# Design review: a nanobody against an S24 family peptidase

Target, an S24 family peptidase from Ileibacterium valens (possibly a single domain): MTAKMEDFIKTAVSDQADFAFTLSEPYFEPMLKVGDTVAFKNAKDIEVGEYGIFLIEGKPVLRQKGNGVIRSMNPDVPDHPIDENVICVGKLLGKLYKSPEELLQ

Starting nanobody: QVQLQESGGGLVQAGGSLRLSCAASGNPSVANVLGWYRQAPGKEREFVAAINRFGNTSYADSVKGRFTISRDNAKNTVYLQMNSLKPEDTAVYYCASVLYGYWGQGTQVTVSS

Predicted starting complex, target first:
């Protein structure tokens, strides 16, 4: 789920961001929780080891780029090959916060 | 406020062609990834094709080689060229802002034998 950037405090991450996405699944805990909003920079491709948002057959997913695959943090989800069914949309920059108090936690 | 308006649907004989258009208006960021989806009666909505702002495309296996998605960034419009249409392509076709979850009203495509 996407989010409006103006709803979040200004940080170095938000200043670089092109769009944001609110997590609806727990696959990135403990680092990212359901309901957290994460910022992305538009990207045609990303480097191995980086996280990004991709489409797999039209479904947006947050994955880590591996060698020739994109990889879920959920260990029950197998790696997906990078092929014609996968397109890169953006590079993960980091988490966004609604208040300074949230940022300091 | 984002609005997505599909056009170009209709009735066509098998083997024929149609070109769908989807005009996107509102916040430009929602056009980062635009897609076409379709829903036949009694079936789940299924992915057809998507295009990102860089022109990278992805297609469902069932339409590869027959359908082409393209975009005109100056007009904020995405197109779906549908060639070699089959009765199985009969569906309501929806344009979507994929990351933002906005959907158009849909346009009917009917392919007769």
């Amino acid at each position: 789920m996407t989010a409006k950037m103006e709803d979040f405090i200004k940080t170095a991450v938000s200043d670089q961001a092109d769009f944001a996405f609110t997590l609806s699944e727990p696959y990135f805990e403990p680092m990212l929780k359901v309901g957290d909003t994460v910022a992305f920079k538009n990207a045609k491709d990303i480097e191995v080891g980086e996280y990004g948002i991709f489409l797999i057959e039209g479904k947006p997913v947050l994955r880590q780029k591996g060698n020739g695959v994109i990889r879920s943090m959920n260990p029950d989800v197998p790696d997906h090959p990078i092929d014609e069914n996968v397109i890169c949309v953006g590079k993960l920059l980091g988490k966004l916060y609604k208040s300074p108090e949230e940022l300091l936690q | 406020q984002v609005q997505l308006q599909e056009s170009g649907g209709g009735l066509v004989q098998a083997g024929g062609s149609l070109r769908l258009s989807c005009a996107a208006s509102g916040n430009p960021s929602v056009a980062n990834v635009l897609g076409w989806y379709r829903q036949a009666p009694g079936k789940e909505r299924e992915f057809v094709a998507a295009i990102n702002r860089f022109g990278n495309t992805s297609y469902a296996d069932s339409v590869k080689g027959r359908f082409t998605i393209s975009r005109d960034n100056a007009k904020n419009t995405v197109y779906l060229q549908m060639n070699s249409l089959k009765p199985e392509d009969t569906a309501v076709y929806y344009c979507a802002s994929v990351l933002y979850g906005y959907w158009g009203q849909g346009t009917q495509v009917t392919v007769s034998s």

The site is built mainly from strands. Target Phe19, Phe21, Ile53, Leu55, Pro60 and Val89 offer hydrophobic surface, while Asn42, Lys44, Glu84, Asn85 and the backbone of Gly58 and Cys88 offer polar partners. The starting binder uses all three CDRs and part of its framework.

Structures and binding effects here are computed, and none is an experimental result. Numbering is sequential along each chain rather than by an antibody scheme. Each trial mutates the best design so far, called the baseline.

## 1. Positions 53 and 54

The binder bearing isoleucine in place of Arg53 and tyrosine in place of Phe54 is predicted to engage the target more tightly than the baseline does. Both CDR2 mutations are kept. Ile53 lies against target Asn42, as arginine did. Tyr54 preserves the ring's packing on target Asn42, Ala43 and Lys44 and adds a hydrogen bond to the Asn42 backbone. Elsewhere, binder Leu99 reaches target Phe21 and binder Ser58 loses a hydrogen bond. The new bond may help, but neither mutation is isolated.

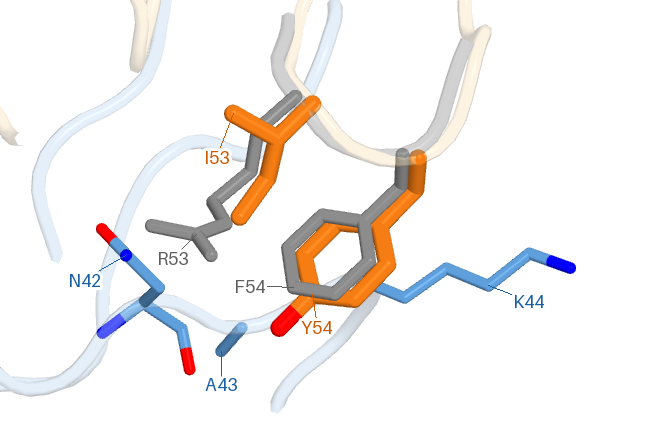
Arg53 to isoleucine and Phe54 to tyrosine beside target Asn42, Ala43 and Lys44, with old side chains gray, new ones orange and target residues blue. Each close-up shows one of several predicted models, with close polar atoms joined by dashes; the text follows the consensus of the predictions, so the two can differ.

## 2. Positions 54 and 99

With histidine in place of Tyr54 and phenylalanine in place of Leu99, the predicted grip loosens sharply, and both are dropped. No reliable binding pose emerges. In the baseline, CDR3's Leu99 nestles among target Phe19, Phe21, Pro60 and Val89. A rigid ring may fit poorly there, though the smaller, more polar His54 could also be responsible.

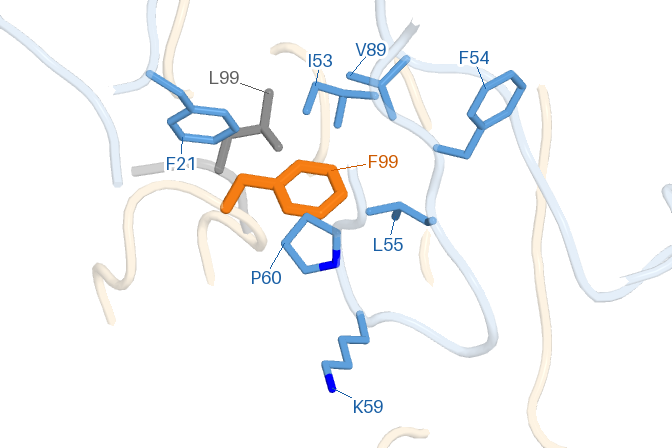
Leu99 to phenylalanine, overlaid on the baseline pose near target Phe21, Leu55, Pro60 and Val89.

## 3. Positions 52, 54 and 99

The mutations are aspartate in place of Asn52, isoleucine in place of Tyr54 and arginine in place of Leu99. The modelled hold is far looser, with no dependable pose, so the baseline stands. Aspartate's side chain cannot donate a hydrogen bond to the target Cys88 backbone as asparagine's can, isoleucine lacks tyrosine's ring, and arginine brings charge to a hydrophobic patch. Any of these could contribute.

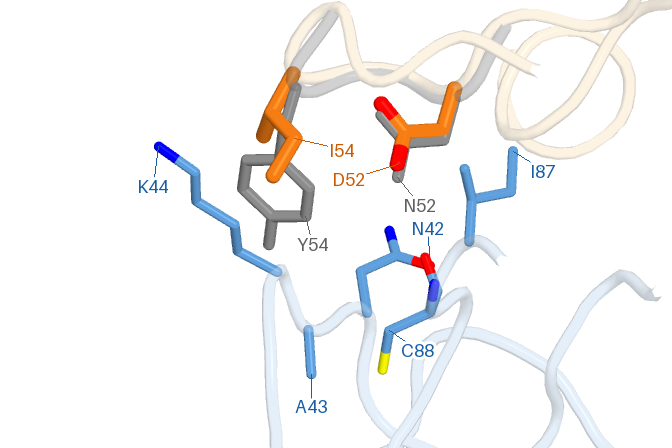
Tyr54 to isoleucine and Asn52 to aspartate, overlaid on the baseline pose near target Asn42, Lys44 and Cys88.

## 4. Positions 50 and 54

Comparing histidine in place of Ala50 and tryptophan in place of Tyr54 with the baseline, the predicted advantage goes to the baseline by a wide margin. The variant finds no convincing pose. CDR2's Ala50 only grazes target Leu55 and Ile87, but that need not mean there is room to spare. Both replacements are larger, so crowding is plausible.

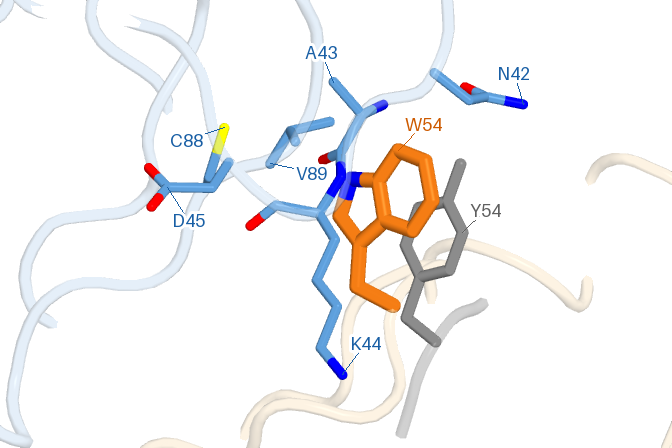
Tyr54 to tryptophan, overlaid on the baseline pose near target Asn42, Ala43 and Lys44.

## 5. Position 98

With isoleucine in place of Val98, predicted affinity improves, and the mutation is carried forward. Valine at this CDR3 position touches target Leu55 and Pro60, while isoleucine rests on Leu55. No new partner explains the gain, but the extra carbon may fill the hydrophobic space better.

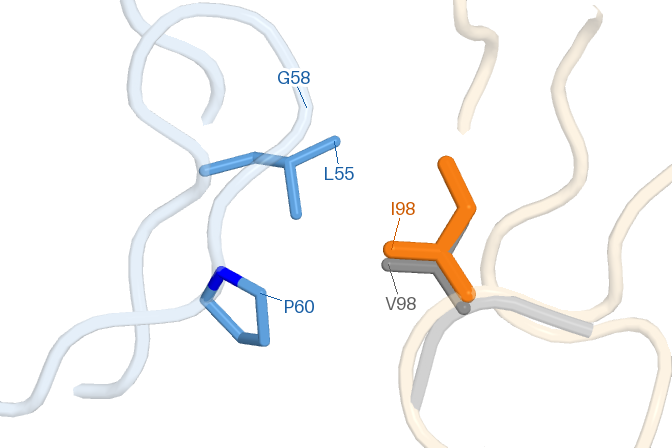
Val98 to isoleucine beside target Leu55, Gly58 and Pro60.

## 6. Positions 31, 33 and 100

Against the baseline, the variant with leucine in place of Ala31, alanine in place of Val33 and phenylalanine in place of Tyr100 wins on predicted affinity. All three are kept. CDR3's Phe100 retains target Thr2 and adds Phe19 and Phe21, suitable neighbours for a nonpolar ring. In CDR1, Ala33 gives up target Leu55 but keeps Val89, and position 31 still makes no lasting contact. Binder Asn32 and Leu99 also gain packing, on target Val89 and Ile53 respectively. The credit cannot be divided among the mutations.

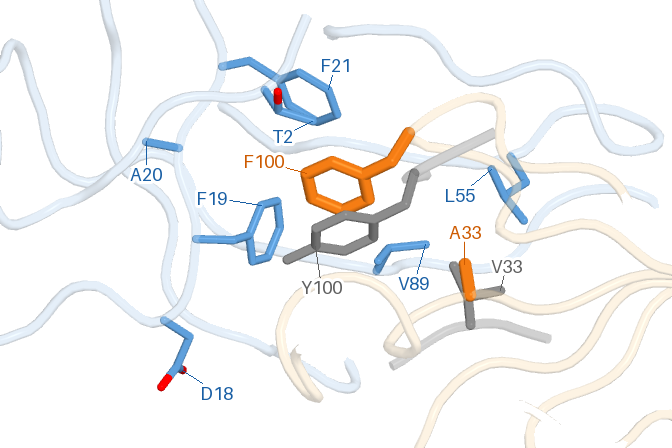
Tyr100 to phenylalanine and Val33 to alanine near target Thr2, Phe19, Phe21, Leu55 and Val89.

## 7. Positions 54 and 102

The binder bearing leucine in place of Tyr54 and phenylalanine in place of Tyr102 is predicted to engage the target less tightly, and is set aside. Leu54 still meets target Asn42, Ala43 and Lys44, but without a ring or the backbone hydrogen bond. CDR3 position 102 goes from no stable contact to brushing target Thr2. Position 54 is the likelier cause, given its closer involvement.

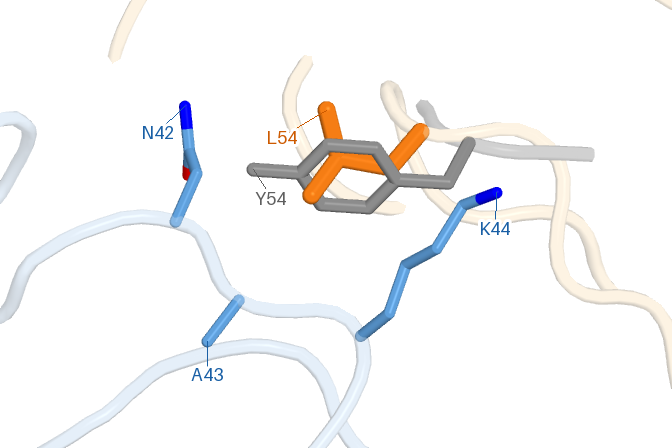
Tyr54 to leucine beside target Asn42, Ala43 and Lys44.

## 8. Positions 50, 56 and 99

With proline in place of Ala50, arginine in place of Asn56 and tyrosine in place of Leu99, the modelled grip loosens greatly. No credible pose remains, and none is kept. Proline may distort the binder's strand, Arg56 would bring positive charge near target Lys44, and Tyr99 may crowd the hydrophobic patch that leucine occupies.

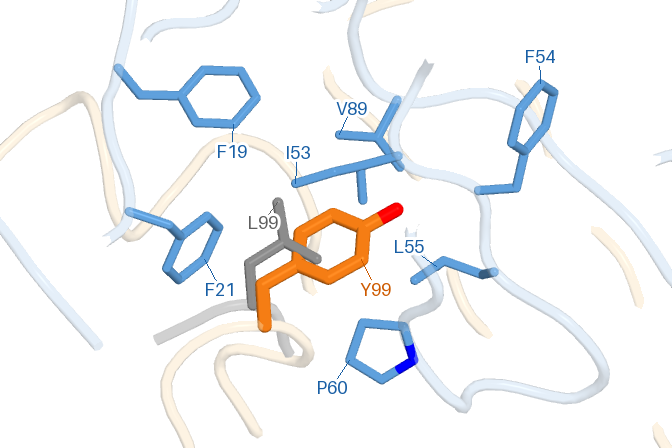
Leu99 to tyrosine, overlaid on the baseline pose near target Phe19, Phe21, Ile53 and Val89.

## 9. Positions 32, 57 and 99

Here isoleucine stands in place of each of Asn32, Thr57 and Leu99. The predicted hold is much looser and the pose uncertain, so the baseline stays. In the baseline, binder Asn32 rests on target Val89, and Thr57 only skims Glu84 and Ile87. Isoleucine matches leucine in size but branches nearer the backbone, so shape may matter at 99, although the other mutations cloud that reading.

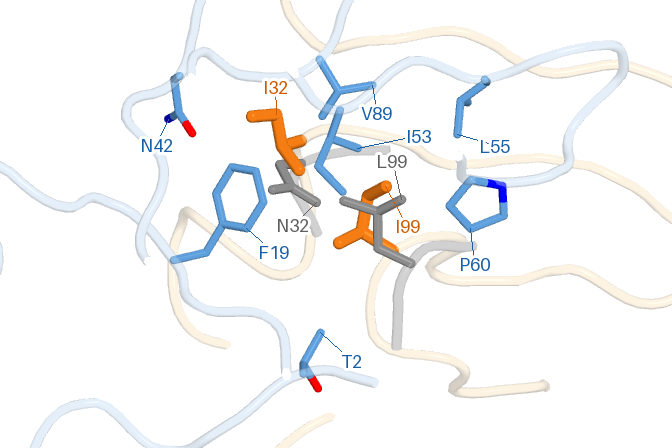
Leu99 and Asn32 to isoleucine near target Phe19, Asn42, Leu55 and Val89.

## 10. Positions 98 and 102

Threonine in place of Ile98 and leucine in place of Tyr102, set against the baseline, give roughly a tie in predicted binding. Neither is adopted. Thr98 keeps target Pro60 and trades packing on Leu55 for a hydrogen bond to the Gly58 backbone, which may compensate. Position 102 remains free of steady contact, and binder Lys64 loses its hydrogen bond to target Asn85.

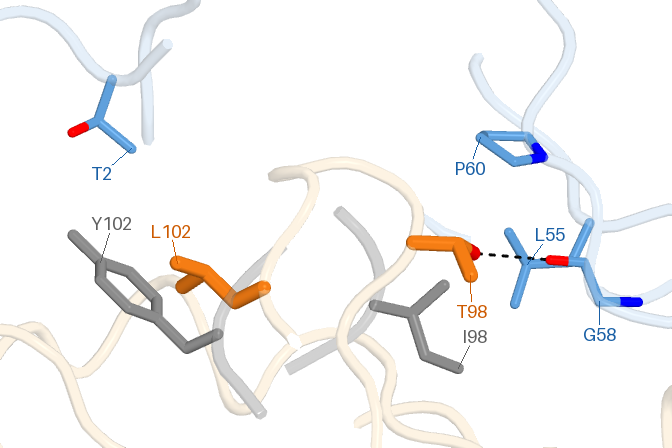
Ile98 to threonine and Tyr102 to leucine near target Thr2, Leu55, Gly58 and Pro60.

## 11. Positions 29 and 100

With glycine in place of Ser29 and leucine in place of Phe100, predicted affinity declines, and both are discarded. CDR1 position 29 barely reaches target Asp18 and Phe19 either way. Leu100 keeps target Thr2 but loses Phe19 and Phe21, while binder Leu99 slips off target Ile53 and Pro60. Leucine may unsettle its neighbour, or glycine may make CDR1 too flexible.

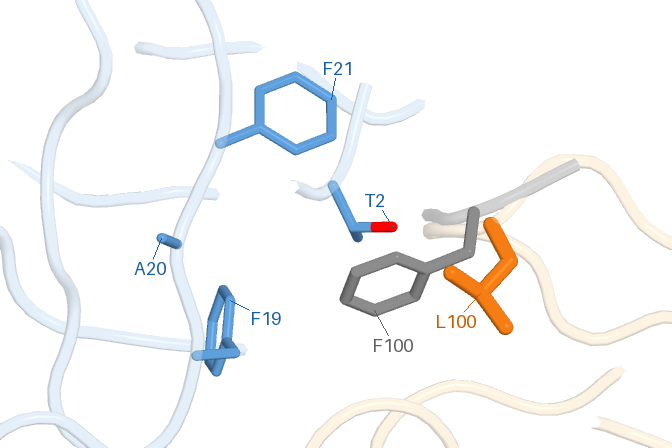
Phe100 to leucine beside target Thr2, Phe19 and Phe21.

## 12. Positions 54 and 100

The variant with asparagine in place of Tyr54 and glycine in place of Phe100 loses heavily to the baseline on predicted affinity and is not kept. Asn54 retains only target Lys44, giving up Asn42 and Ala43, and Gly100 makes no lasting contact. Binder Asp61 also comes close to the like-charged target Glu84. With both rings gone, this trial cannot say which matters more.

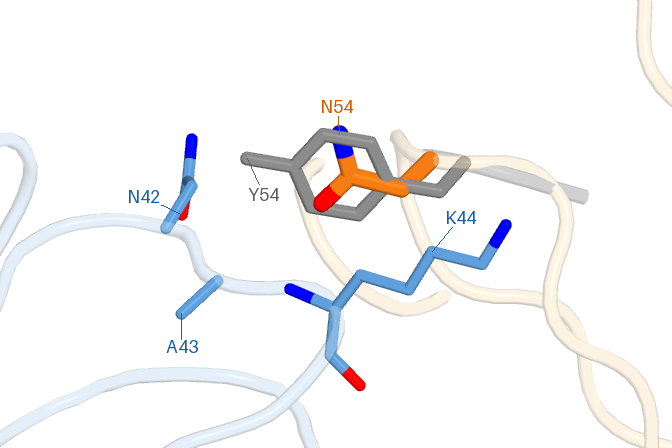
Tyr54 to asparagine beside target Asn42, Ala43 and Lys44.

## 13. Positions 28 and 52

The binder bearing threonine in place of Pro28 and glycine in place of Asn52 is predicted to engage the target more tightly, and becomes the baseline. CDR1 position 28 has no steady contact before or after. Gly52 only brushes target Ile87 and Val89, and binder Asn56 takes over the hydrogen bond to the target Cys88 backbone. Binder Asn32 shifts from target Val89 to Phe19, and binder Tyr54 loses its hydrogen bond. Glycine may let CDR2 settle more comfortably, though Thr28 could act indirectly.

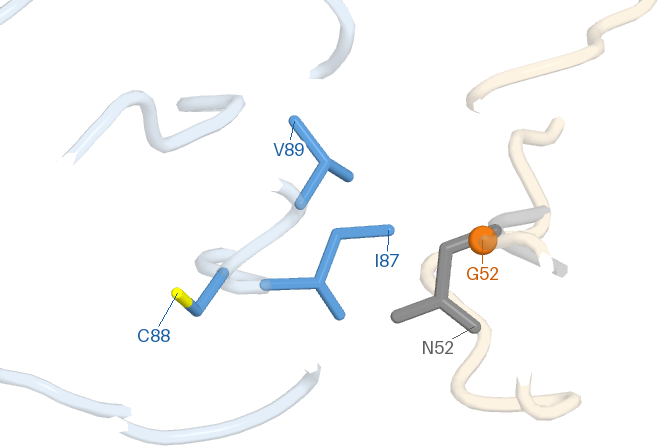
Asn52 to glycine beside target Ile87, Cys88 and Val89.

## 14. Positions 56 and 100

With aspartate in place of Asn56 and leucine in place of Phe100, the predicted grip loosens, and the baseline is retained. Asp56 still lies against target Lys44 and Ile87 but loses the Cys88 hydrogen bond, probably because its side chain has no donor. Leu100 again loses target Phe19 and Phe21, and binder Asn32, Ala33 and Leu99 shed packing too. Either mutation could be responsible.

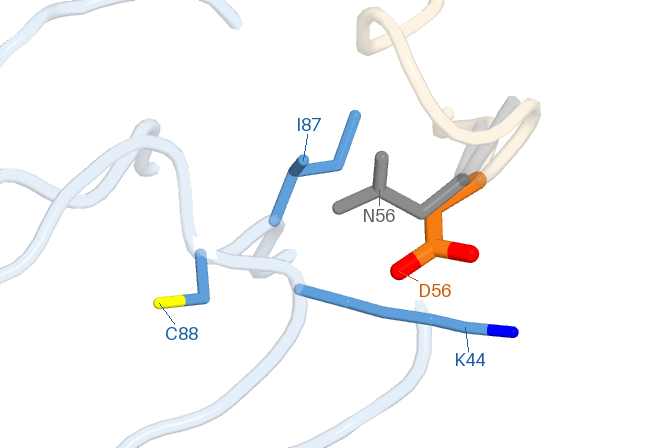
Asn56 to aspartate beside target Lys44, Ile87 and Cys88.

## 15. Position 98

The mutation is glycine in place of Ile98. The modelled hold is looser, so isoleucine stays. Glycine leaves target Leu55 and hardly reaches Pro60, while binder Leu99 loses target Val89 and Phe100 loses Phe21. A side chain here appears both to cover the target and to support the rest of CDR3.

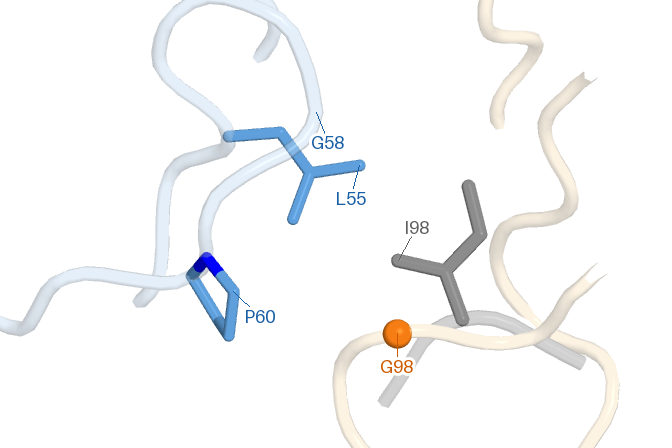
Ile98 to glycine beside target Leu55, Gly58 and Pro60.

## 16. Positions 50 and 99

Comparing tyrosine in place of Ala50 and tryptophan in place of Leu99 with the baseline, predicted binding strongly favors the baseline. No trustworthy pose is found. Large rings replace an alanine near target Leu55 and Ile87 and a leucine already surrounded by target side chains, so either may be too bulky.

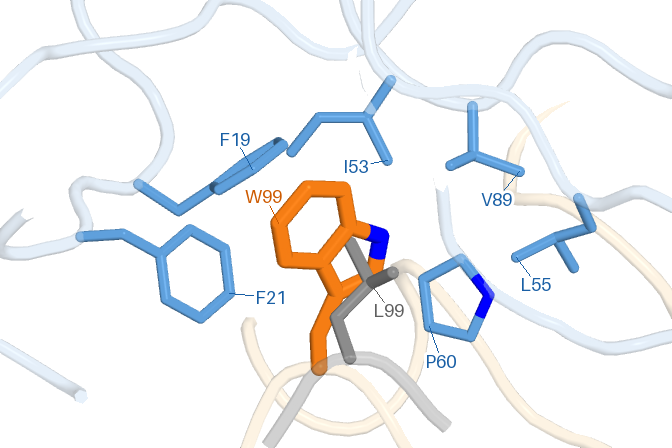
Leu99 to tryptophan, overlaid on the baseline pose near target Phe19, Phe21, Ile53 and Val89.

## 17. Positions 99 and 100

With tyrosine in place of Leu99 and tryptophan in place of Phe100, predicted affinity declines steeply, and both are dropped. The pose is again unreliable. The original residues share target Phe19 and Phe21, and enlarging both may overfill that surface.

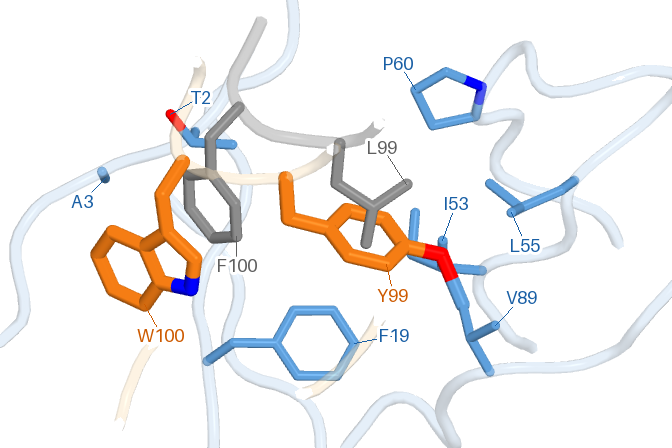
Leu99 to tyrosine and Phe100 to tryptophan near target Thr2, Phe19, Leu55 and Val89.

## 18. Position 100

Against the baseline, the variant with glycine in place of Phe100 roughly ties on predicted affinity, and phenylalanine stays. Glycine loses target Phe19 and Phe21 and only skims Thr2, which binder Val30 now contacts. Binder Leu99 also loses some packing. The contacts do not readily explain the tie, but the ring appears dispensable. That points toward Asn54 as the main problem in trial 12, although the baseline has since changed.

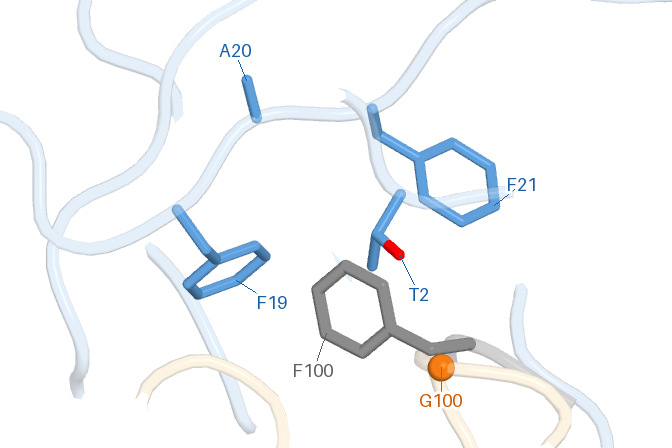
Phe100 to glycine beside target Thr2, Phe19 and Phe21.

## 19. Positions 29 and 56

The binder bearing aspartate in place of Ser29 and glutamine in place of Asn56 is predicted to engage the target about as tightly as the baseline, and is not adopted. Position 29 loses only a faint touch with target Asp18. Gln56 preserves packing on target Lys44 and Ile87 and the Cys88 hydrogen bond, suggesting that either amide serves.

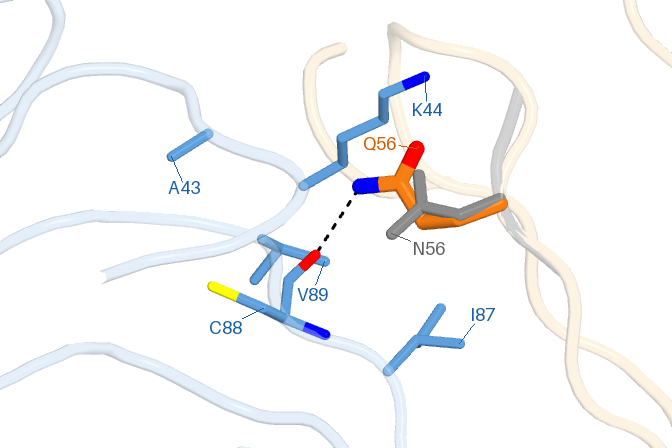
Asn56 to glutamine beside target Lys44, Ile87 and Cys88.

## What this target wants

The best design comes from trial 13 and combines the mutations of trials 1, 5, 6 and 13. It is predicted to bind far better than the start, with a confidently modelled interface.

Final sequence: QVQLQESGGGLVQAGGSLRLSCAASGNTSVLNALGWYRQAPGKEREFVAAIGIYGNTSYADSVKGRFTISRDNAKNTVYLQMNSLKPEDTAVYYCASILFGYWGQGTQVTVSS

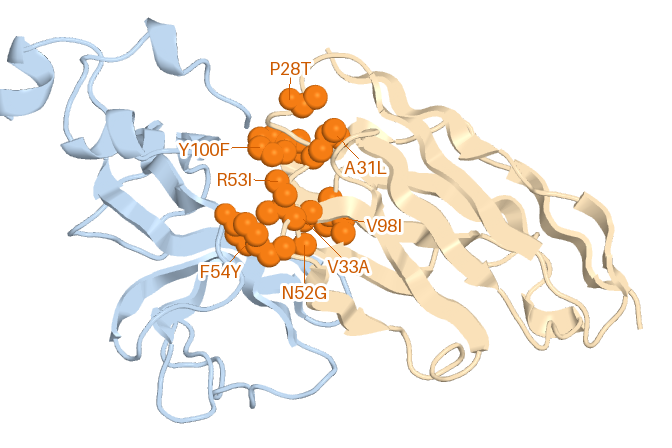
The final complex, with the target pale blue, the binder pale orange and side chains that differ from the start as orange spheres.

The predictions favor a compact hydrophobic CDR3. Binder Leu99 is its centre, against target Phe19, Phe21, Ile53, Pro60 and Val89. Every variant replacing it lacks a reliable pose, although each carries other mutations too. Position 98 favors isoleucine over valine or glycine against target Leu55 and Pro60, and threonine appears tolerable. Phenylalanine suits position 100, but glycine does about as well, while both leucine variants fare worse.

In CDR2, the predictions favor tyrosine at 54 along target Asn42 to Lys44, apparently more for its packing than its hydrogen bond, and an amide at 56 for the target Cys88 backbone. Gly52 and Ile53 in the binder belong to improved designs without being tested alone, as does CDR1's Ala33 against target Val89.

The framework contacts are never mutated and are sensible to preserve: binder Tyr37 bonds to the target Gly58 backbone, Phe47 rests on target Glu57 and Gly58, and Lys64 pairs with target Glu84 and Asn85. On the evidence of combined mutations, the predictions argue against rings or charge at binder position 99, bulk or proline at 50, replacing Tyr54, and aspartate at 56.